# Designing a minibinder for a nucleoside diphosphate kinase-like protein

The target is a nucleoside diphosphate kinase-like domain-containing protein from the bacterial candidate phyla.

Target sequence: MYKERTDLTYSYIKAENGMENAEEILRRLQEAGFKIIGQKLFRYTETTAKDLYGEHEGKHFYERLMTFTCSADVIALVLQKDNAVEAWRDFIGDTKKPAEGTIRYLFQIPNDGEKNVVHGTDKPERVREEALTPFPELAYLWE

Starting binder, 65 residues: QNRPPTEAERLELEREQSRLTLEAVKLKKQLDRARAAGDPAAAEIRAEFERVEEQNREVQRRINQ

All structures and outcomes here are computed by a predictive model, with nothing measured in a laboratory.

## The target strand around I36 and the helices facing it

The first candidate is Q17M. In the binder's first helix, Q17 rests against target Q39 and hydrogen-bonds to its backbone. Once Q17M is in the sequence, affinity is predicted to be higher, and this design becomes the reference for the candidates that follow.

Methionine gives up the hydrogen bond but lies across target G38 and Q39. Binder T21 gains a bond to target Q39, and binder N56 to its backbone, while binder Q60 trades a backbone bond at target I37 for contact with G38. Glycine leaves a strand's surface open, so a flexible nonpolar chain probably covers it well while neighbors supply the polar contacts.

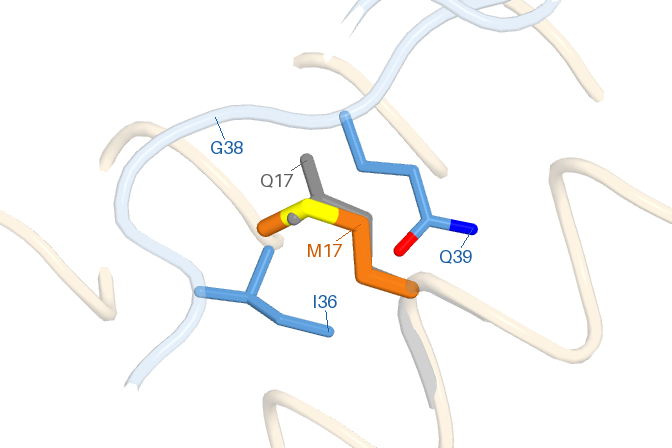
Q17M beside target I36, G38 and Q39, with the old side chain in gray, the new one in orange and target residues in blue. Dashes in these pictures mark polar contacts in a single prediction; only those that persist from model to model count as bonds in the text.

The next candidate, R46A, changes an arginine in the second helix that has no lasting contact with the target. R46A is a predicted loss for binding. Alanine makes no lasting contact either, but binder M17 shifts from target G38 to I36, binder Q60 also leaves G38, and binder N56 loses its backbone bond. The effect seems indirect, perhaps arising from how the helices sit together.

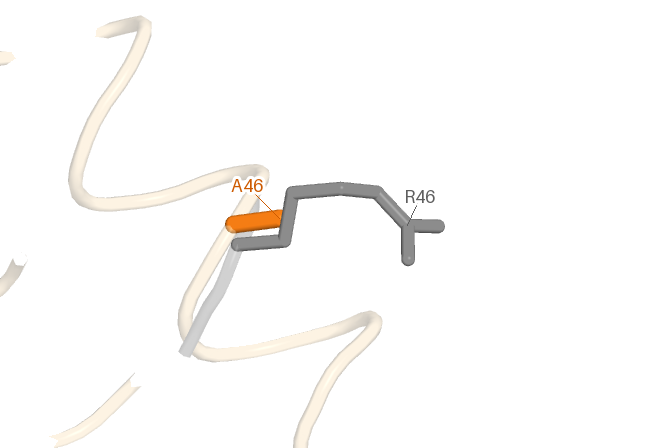
R46A, with no target residue near enough to be drawn.

I63Y replaces a second-helix isoleucine that only grazes target I36. Against the target, this variant is predicted to perform far worse than the reference. The tyrosine lies against target I36 and I37 and bonds to the I36 backbone. However, binder R10 loses its own bond to that backbone, and binder M17 comes away from target G38 and Q39. The large ring apparently makes its contacts by displacing more useful ones.

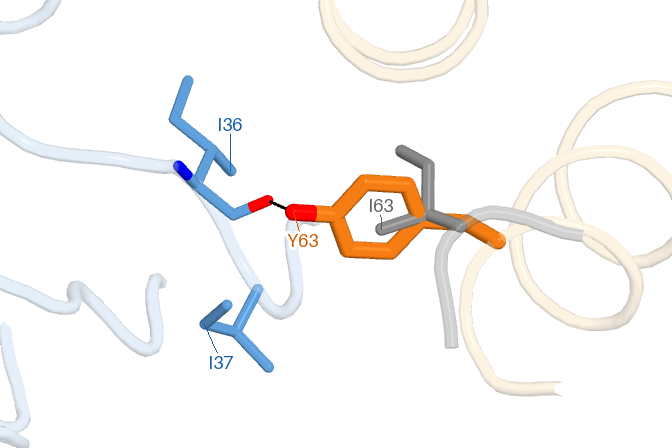
I63Y with target I36 and I37.

Another candidate combines E14S, V25I and E53D. Binder E14 rests on target K35 and I36 and bonds to the I36 backbone, binder V25 sits against target M19 and I75, and binder E53 brushes target L41. The variant shows much poorer predicted binding.

Serine keeps the backbone bond and adds one to target Q30, but no longer covers K35 and I36. Isoleucine extends its contacts to target L41, aspartate has no stable partner, and the bond from binder R10 disappears. Lost packing at position 14 is a plausible cause, although the mutations cannot be judged separately.

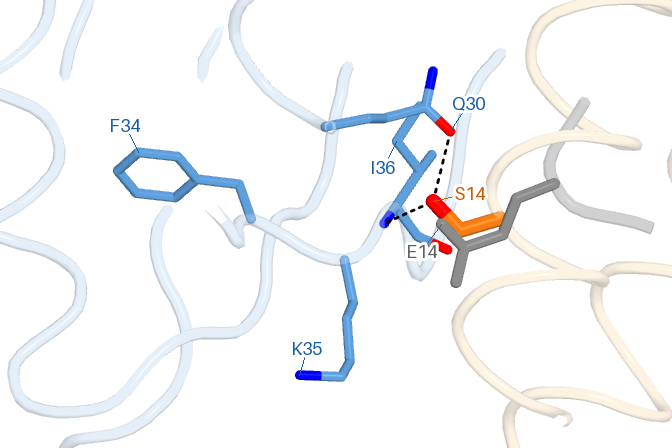
E14S with target Q30, F34, K35 and I36.

L11M, E53A and N64M are tried together. Binder L11 has no regular partner on the target, E53 lightly touches target L41, and binder N64 bonds to the backbone of target I37. The variant's modelled grip on the target is looser than before. Binder M11 and A53 make no lasting contacts, while M64 exchanges the backbone bond for packing against target L138 and Y140. The R10 bond is lost too, so the added nonpolar contact may not repay the missing hydrogen bonds.

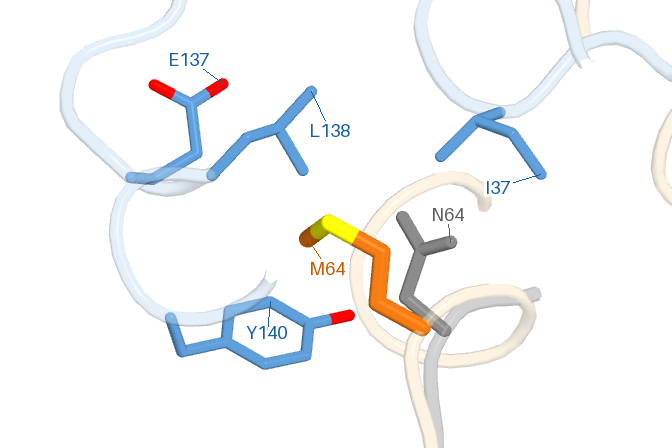
N64M with target I37, E137, L138 and Y140.

The candidate with R10A, E14F and N64R alters three partners of the target's backbone: binder R10 and E14 bond to target I36, and binder N64 to target I37. The computed verdict is a large loss.

Alanine cannot replace the arginine's bond, and phenylalanine covers target K35 and I36 without hydrogen bonding. Binder R64 keeps the I37 bond and reaches target L138 and Y140, but binder N56 and Q60 lose their bonds to target Q39 and E137. Removing both partners of the I36 backbone probably contributes, though no mutation is isolated here.

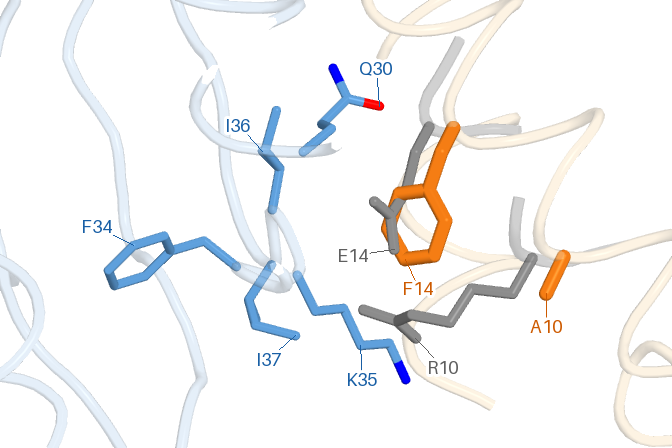
E14F and R10A with target Q30, F34, K35, I36 and I37.

Next come M17R, E53Q and N64S, at binder positions that respectively cover target G38 and Q39, skim target L41, and bond to the backbone of target I37. With these in the sequence, affinity is expected to be much lower.

Arginine bonds to the backbone of target I36 and I37, while binder R10 and E14 both lose their bonds to I36. Glutamine still only skims target L41, and serine touches target Y140 without holding I37. One reading is that the new arginine competes for backbone groups that were already well served.

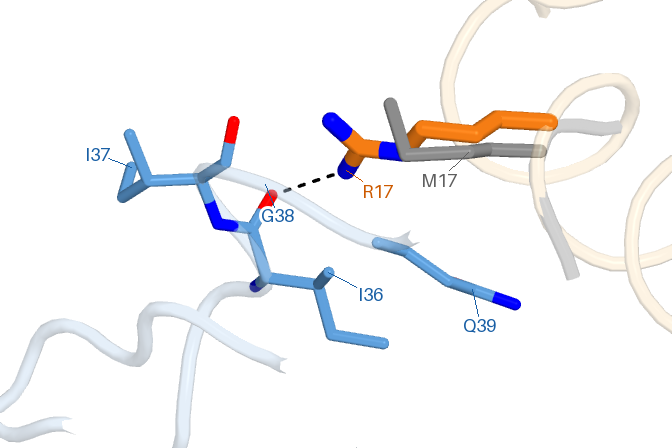
M17R with target I36, I37, G38 and Q39.

## The target's D73 loop and the helix bearing L26

D32L replaces a first-helix aspartate that lies near another negative charge, target D73. The mutation is predicted to be binding-neutral, so the reference keeps D32. Leucine removes the pairing of like charges but finds no stable contact, and binder K28 is no longer close to the similarly charged target R43. These repulsions probably cost little, perhaps because water screens them.

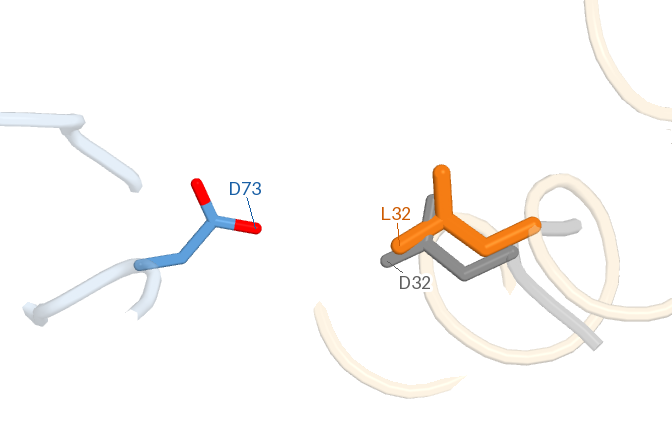
D32L with target D73.

L22V shortens a binder leucine that lies against A22, E23 and L26 on a target helix. The variant is predicted to perform far worse than the reference. Valine retains only target E23, and binder S18 picks up contact with target L26. Farther away, binder M17 and Q60 leave target G38, and binder N56 loses its backbone bond. Valine is shorter and less favorable in a helix than leucine, so it may change how the whole binder sits.

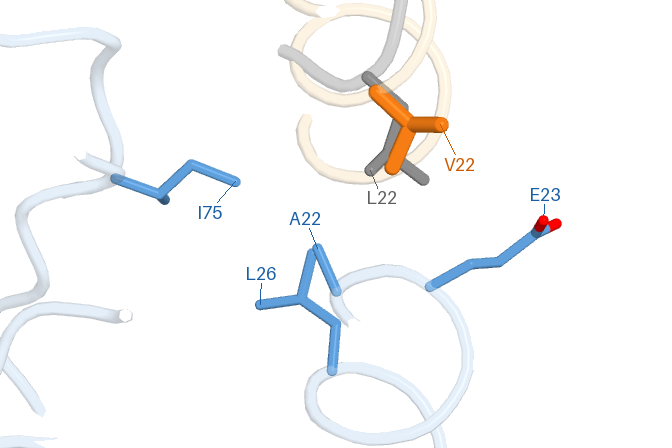
L22V with target A22, E23, L26 and I75.

## Along the target strand from K35 to L41

R10Q changes the binder arginine that bonds to the backbone of target I36. The variant shows poorer binding in the prediction. Glutamine makes only glancing contact with target K35, I36 and I37, and binder M17 slides from target G38 to I36. This single mutation suggests that arginine's reach matters for delivering a hydrogen bond to the strand.

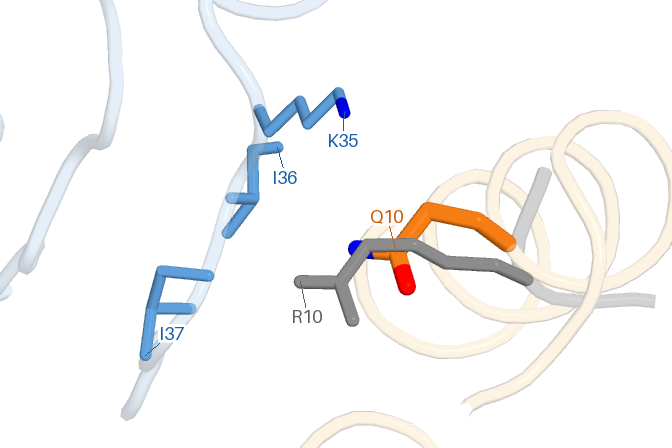
R10Q with target K35, I36 and I37.

E14Y, F49T and N56S form the next candidate. Binder E14 engages target K35 and I36, binder F49 leans on target L41, and binder N56 bonds to the backbone of target Q39. The predicted grip is far looser than before. The model cannot place this binder reliably, so there are no new contacts to interpret. Disturbing three separate points along the strand may simply remove too much support.

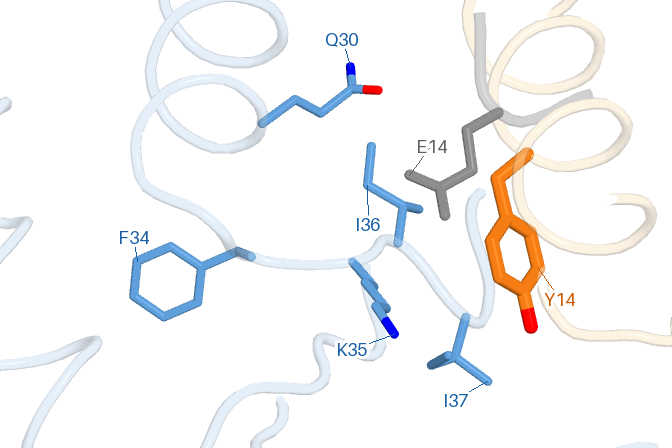
E14Y with target Q30, F34, K35, I36 and I37.

T21Y replaces a binder threonine that hydrogen-bonds to target Q39 and nestles against Q39, K40 and I75. The model's verdict is a large loss. No dependable bound arrangement emerges. The likely explanation is size, since a closely surrounded site that suits threonine may have no room for an aromatic ring.

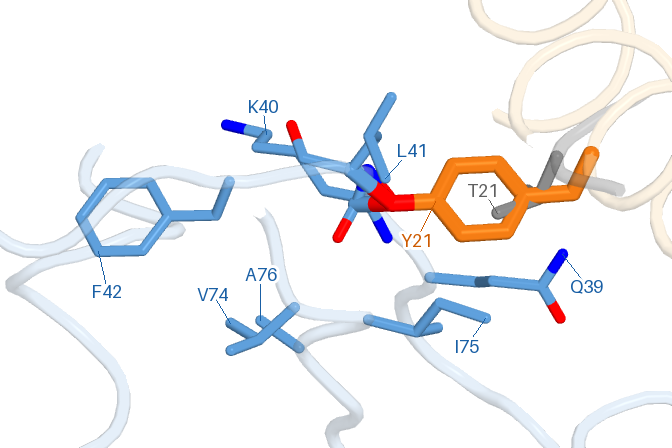
T21Y among target residues including Q39, K40, L41 and I75.

Another candidate carries R15H, A24P and F49H. Binder R15 and A24 make marginal contact with target Q30 and L41, respectively, and binder F49 packs against L41. Once these mutations are in place, computed affinity is much lower. The binder's position is again uncertain. Proline within the first helix is a natural suspect because it interrupts helical hydrogen bonding, but either histidine could also contribute.

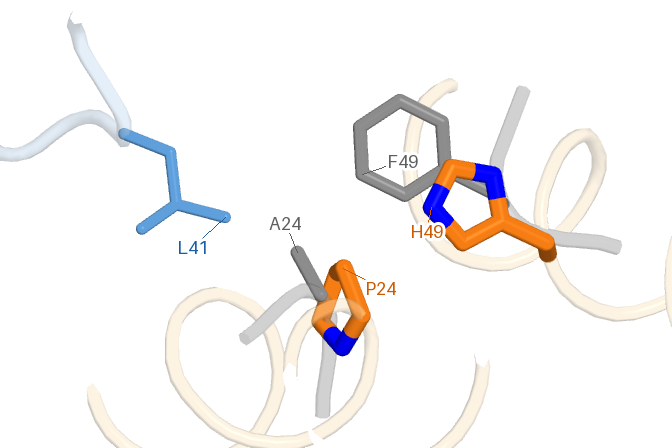
F49H and A24P with target L41.

## The flanks of the strand, near target L26 and Y140

R3G, S18T and R61K are introduced together. Binder S18 hydrogen-bonds to target Q39, whereas R3 in a binder loop and R61 in the second helix have no persistent target contact. The combination is a predicted gain for binding. It becomes the reference, with all three mutations joining Q17M.

Threonine keeps the Q39 bond and also packs against target L26, while G3 and K61 remain without lasting contacts. Its extra methyl group is a plausible source of the gain, but S18T is not tested alone. Binder L22 now loses contact with target A22 and L26, so the loss of those same contacts cannot by itself explain the L22V result.

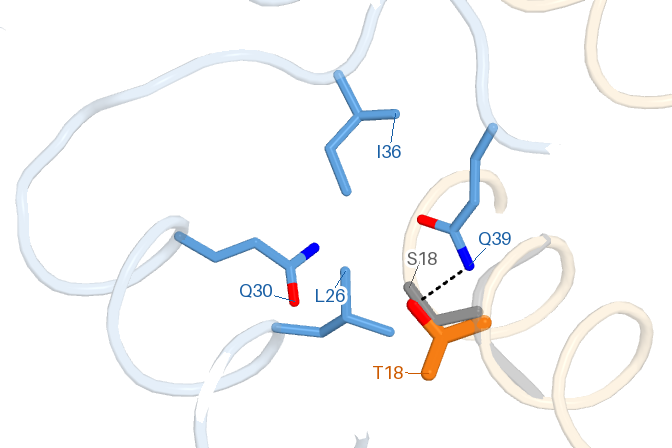
S18T with target L26, Q30, I36 and Q39.

N64H changes the binder asparagine that bonds to the backbone of target I37. In the model, the variant performs far worse than the new reference. Histidine keeps that bond, packs against I37 and adds a bond to target Y140. Meanwhile, binder R10 and N56 lose their backbone bonds, and binder Q60 leaves target G38 and bonds to the Q39 backbone. Accommodating the ring probably shifts the binder at the expense of contacts elsewhere.

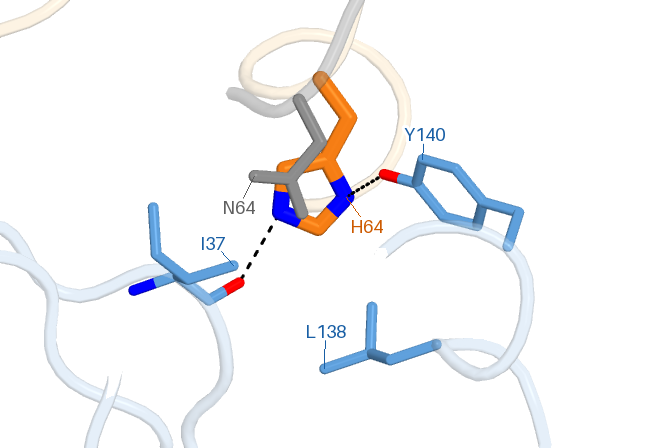
N64H with target I37, L138 and Y140.

L22K, A24V and V25T alter one stretch of the first helix. Binder L22 touches target E23, binder A24 just reaches target L41, and binder V25 rests on target M19 and I75. This variant shows much poorer predicted binding.

Lysine forms a salt bridge with target E23, and binder V24 and T25 both meet target L41. However, position 25 loses target M19 and I75, binder T18 leaves target L26, and binder F49 leaves L41. The new charge pair seems unable to compensate for the lost hydrophobic packing, though each mutation's share is unknown.

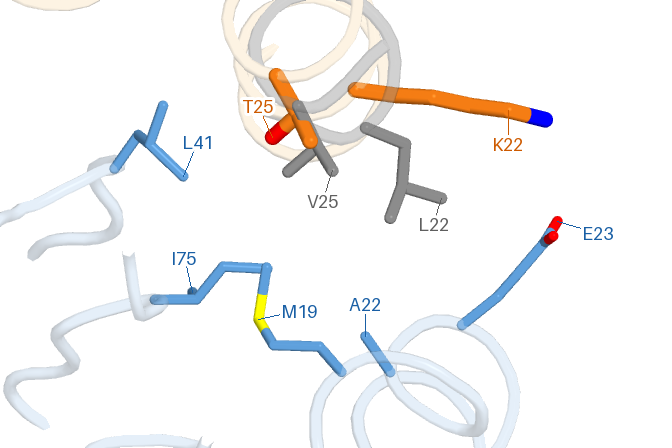
V25T and L22K with target M19, A22, E23, L41 and I75.

Q60I, K61R and N64H are combined in the second helix. Binder Q60 lies against target G38 and F135 and bonds to E137, binder K61 has no stable partner, and binder N64 bonds to the backbone of target I37. The predicted verdict is a large loss.

Isoleucine only brushes the strand, arginine finds no partner, and histidine repeats its earlier contacts. Binder R10 and T18 lose their hydrogen bonds to the target. Because N64H alone already gives a large predicted loss, the cost of Q60I cannot be read from this candidate.

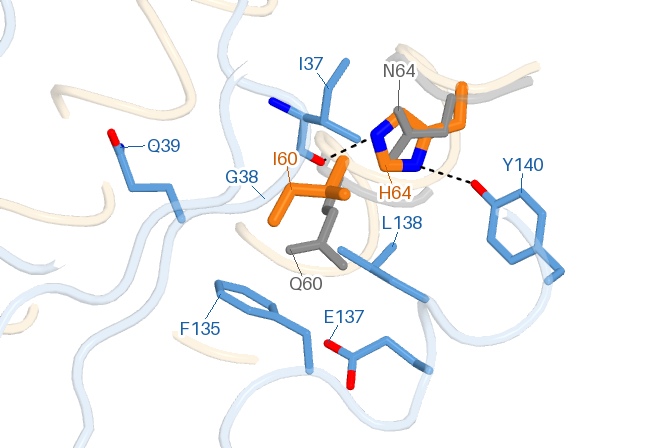
Q60I and N64H among target residues including I37, G38, F135, E137 and Y140.

## The interface as a whole

The best design carries R3G, Q17M, S18T and R61K. It is predicted to bind better than the starting binder, and its interface is modelled with confidence.

Final sequence: QNGPPTEAERLELEREMTRLTLEAVKLKKQLDRARAAGDPAAAEIRAEFERVEEQNREVQKRINQ

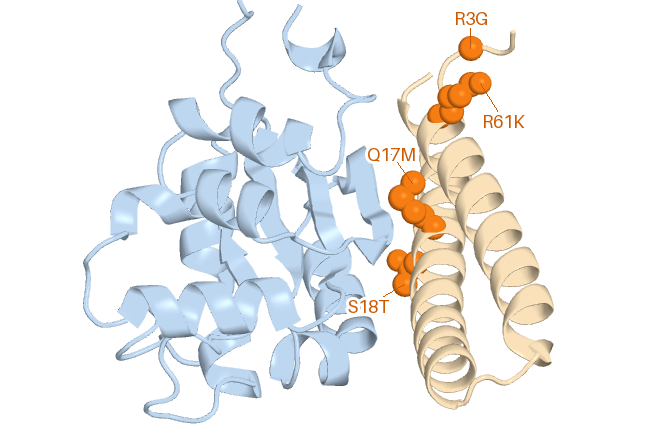
The final complex, with the target in pale blue, the binder in pale orange and side chains that differ from the start as orange spheres.

The predictions favor a binder that hydrogen-bonds to the backbone of the target strand through polar side chains: R10 and E14 to target I36, N64 to target I37, and N56 to target Q39. Near the center, they favor flexible, nonpolar methionine at binder position 17 and small hydroxyl-bearing residues at 18 and 21, where threonines both pack and bond to target Q39.

Around this center, the favored design keeps hydrophobic side chains, with binder L22 against target E23, binder V25 against target M19 and I75, and binder F49 against target L41. Binder Q60 spans target G38, F135 and E137, and binder K28 forms a salt bridge with target D73.

The predictions argue against rings such as tyrosine at binder positions 21 and 63 or histidine at 64, and against shortening binder R10, L22 or even R46, which lies off the interface. Removing the like charge at binder D32 brings no expected benefit. Above all, they favor preserving the existing bonds to the strand, since candidates that gain local contacts while losing the bond from binder R10 to target I36 are consistently predicted to bind less well.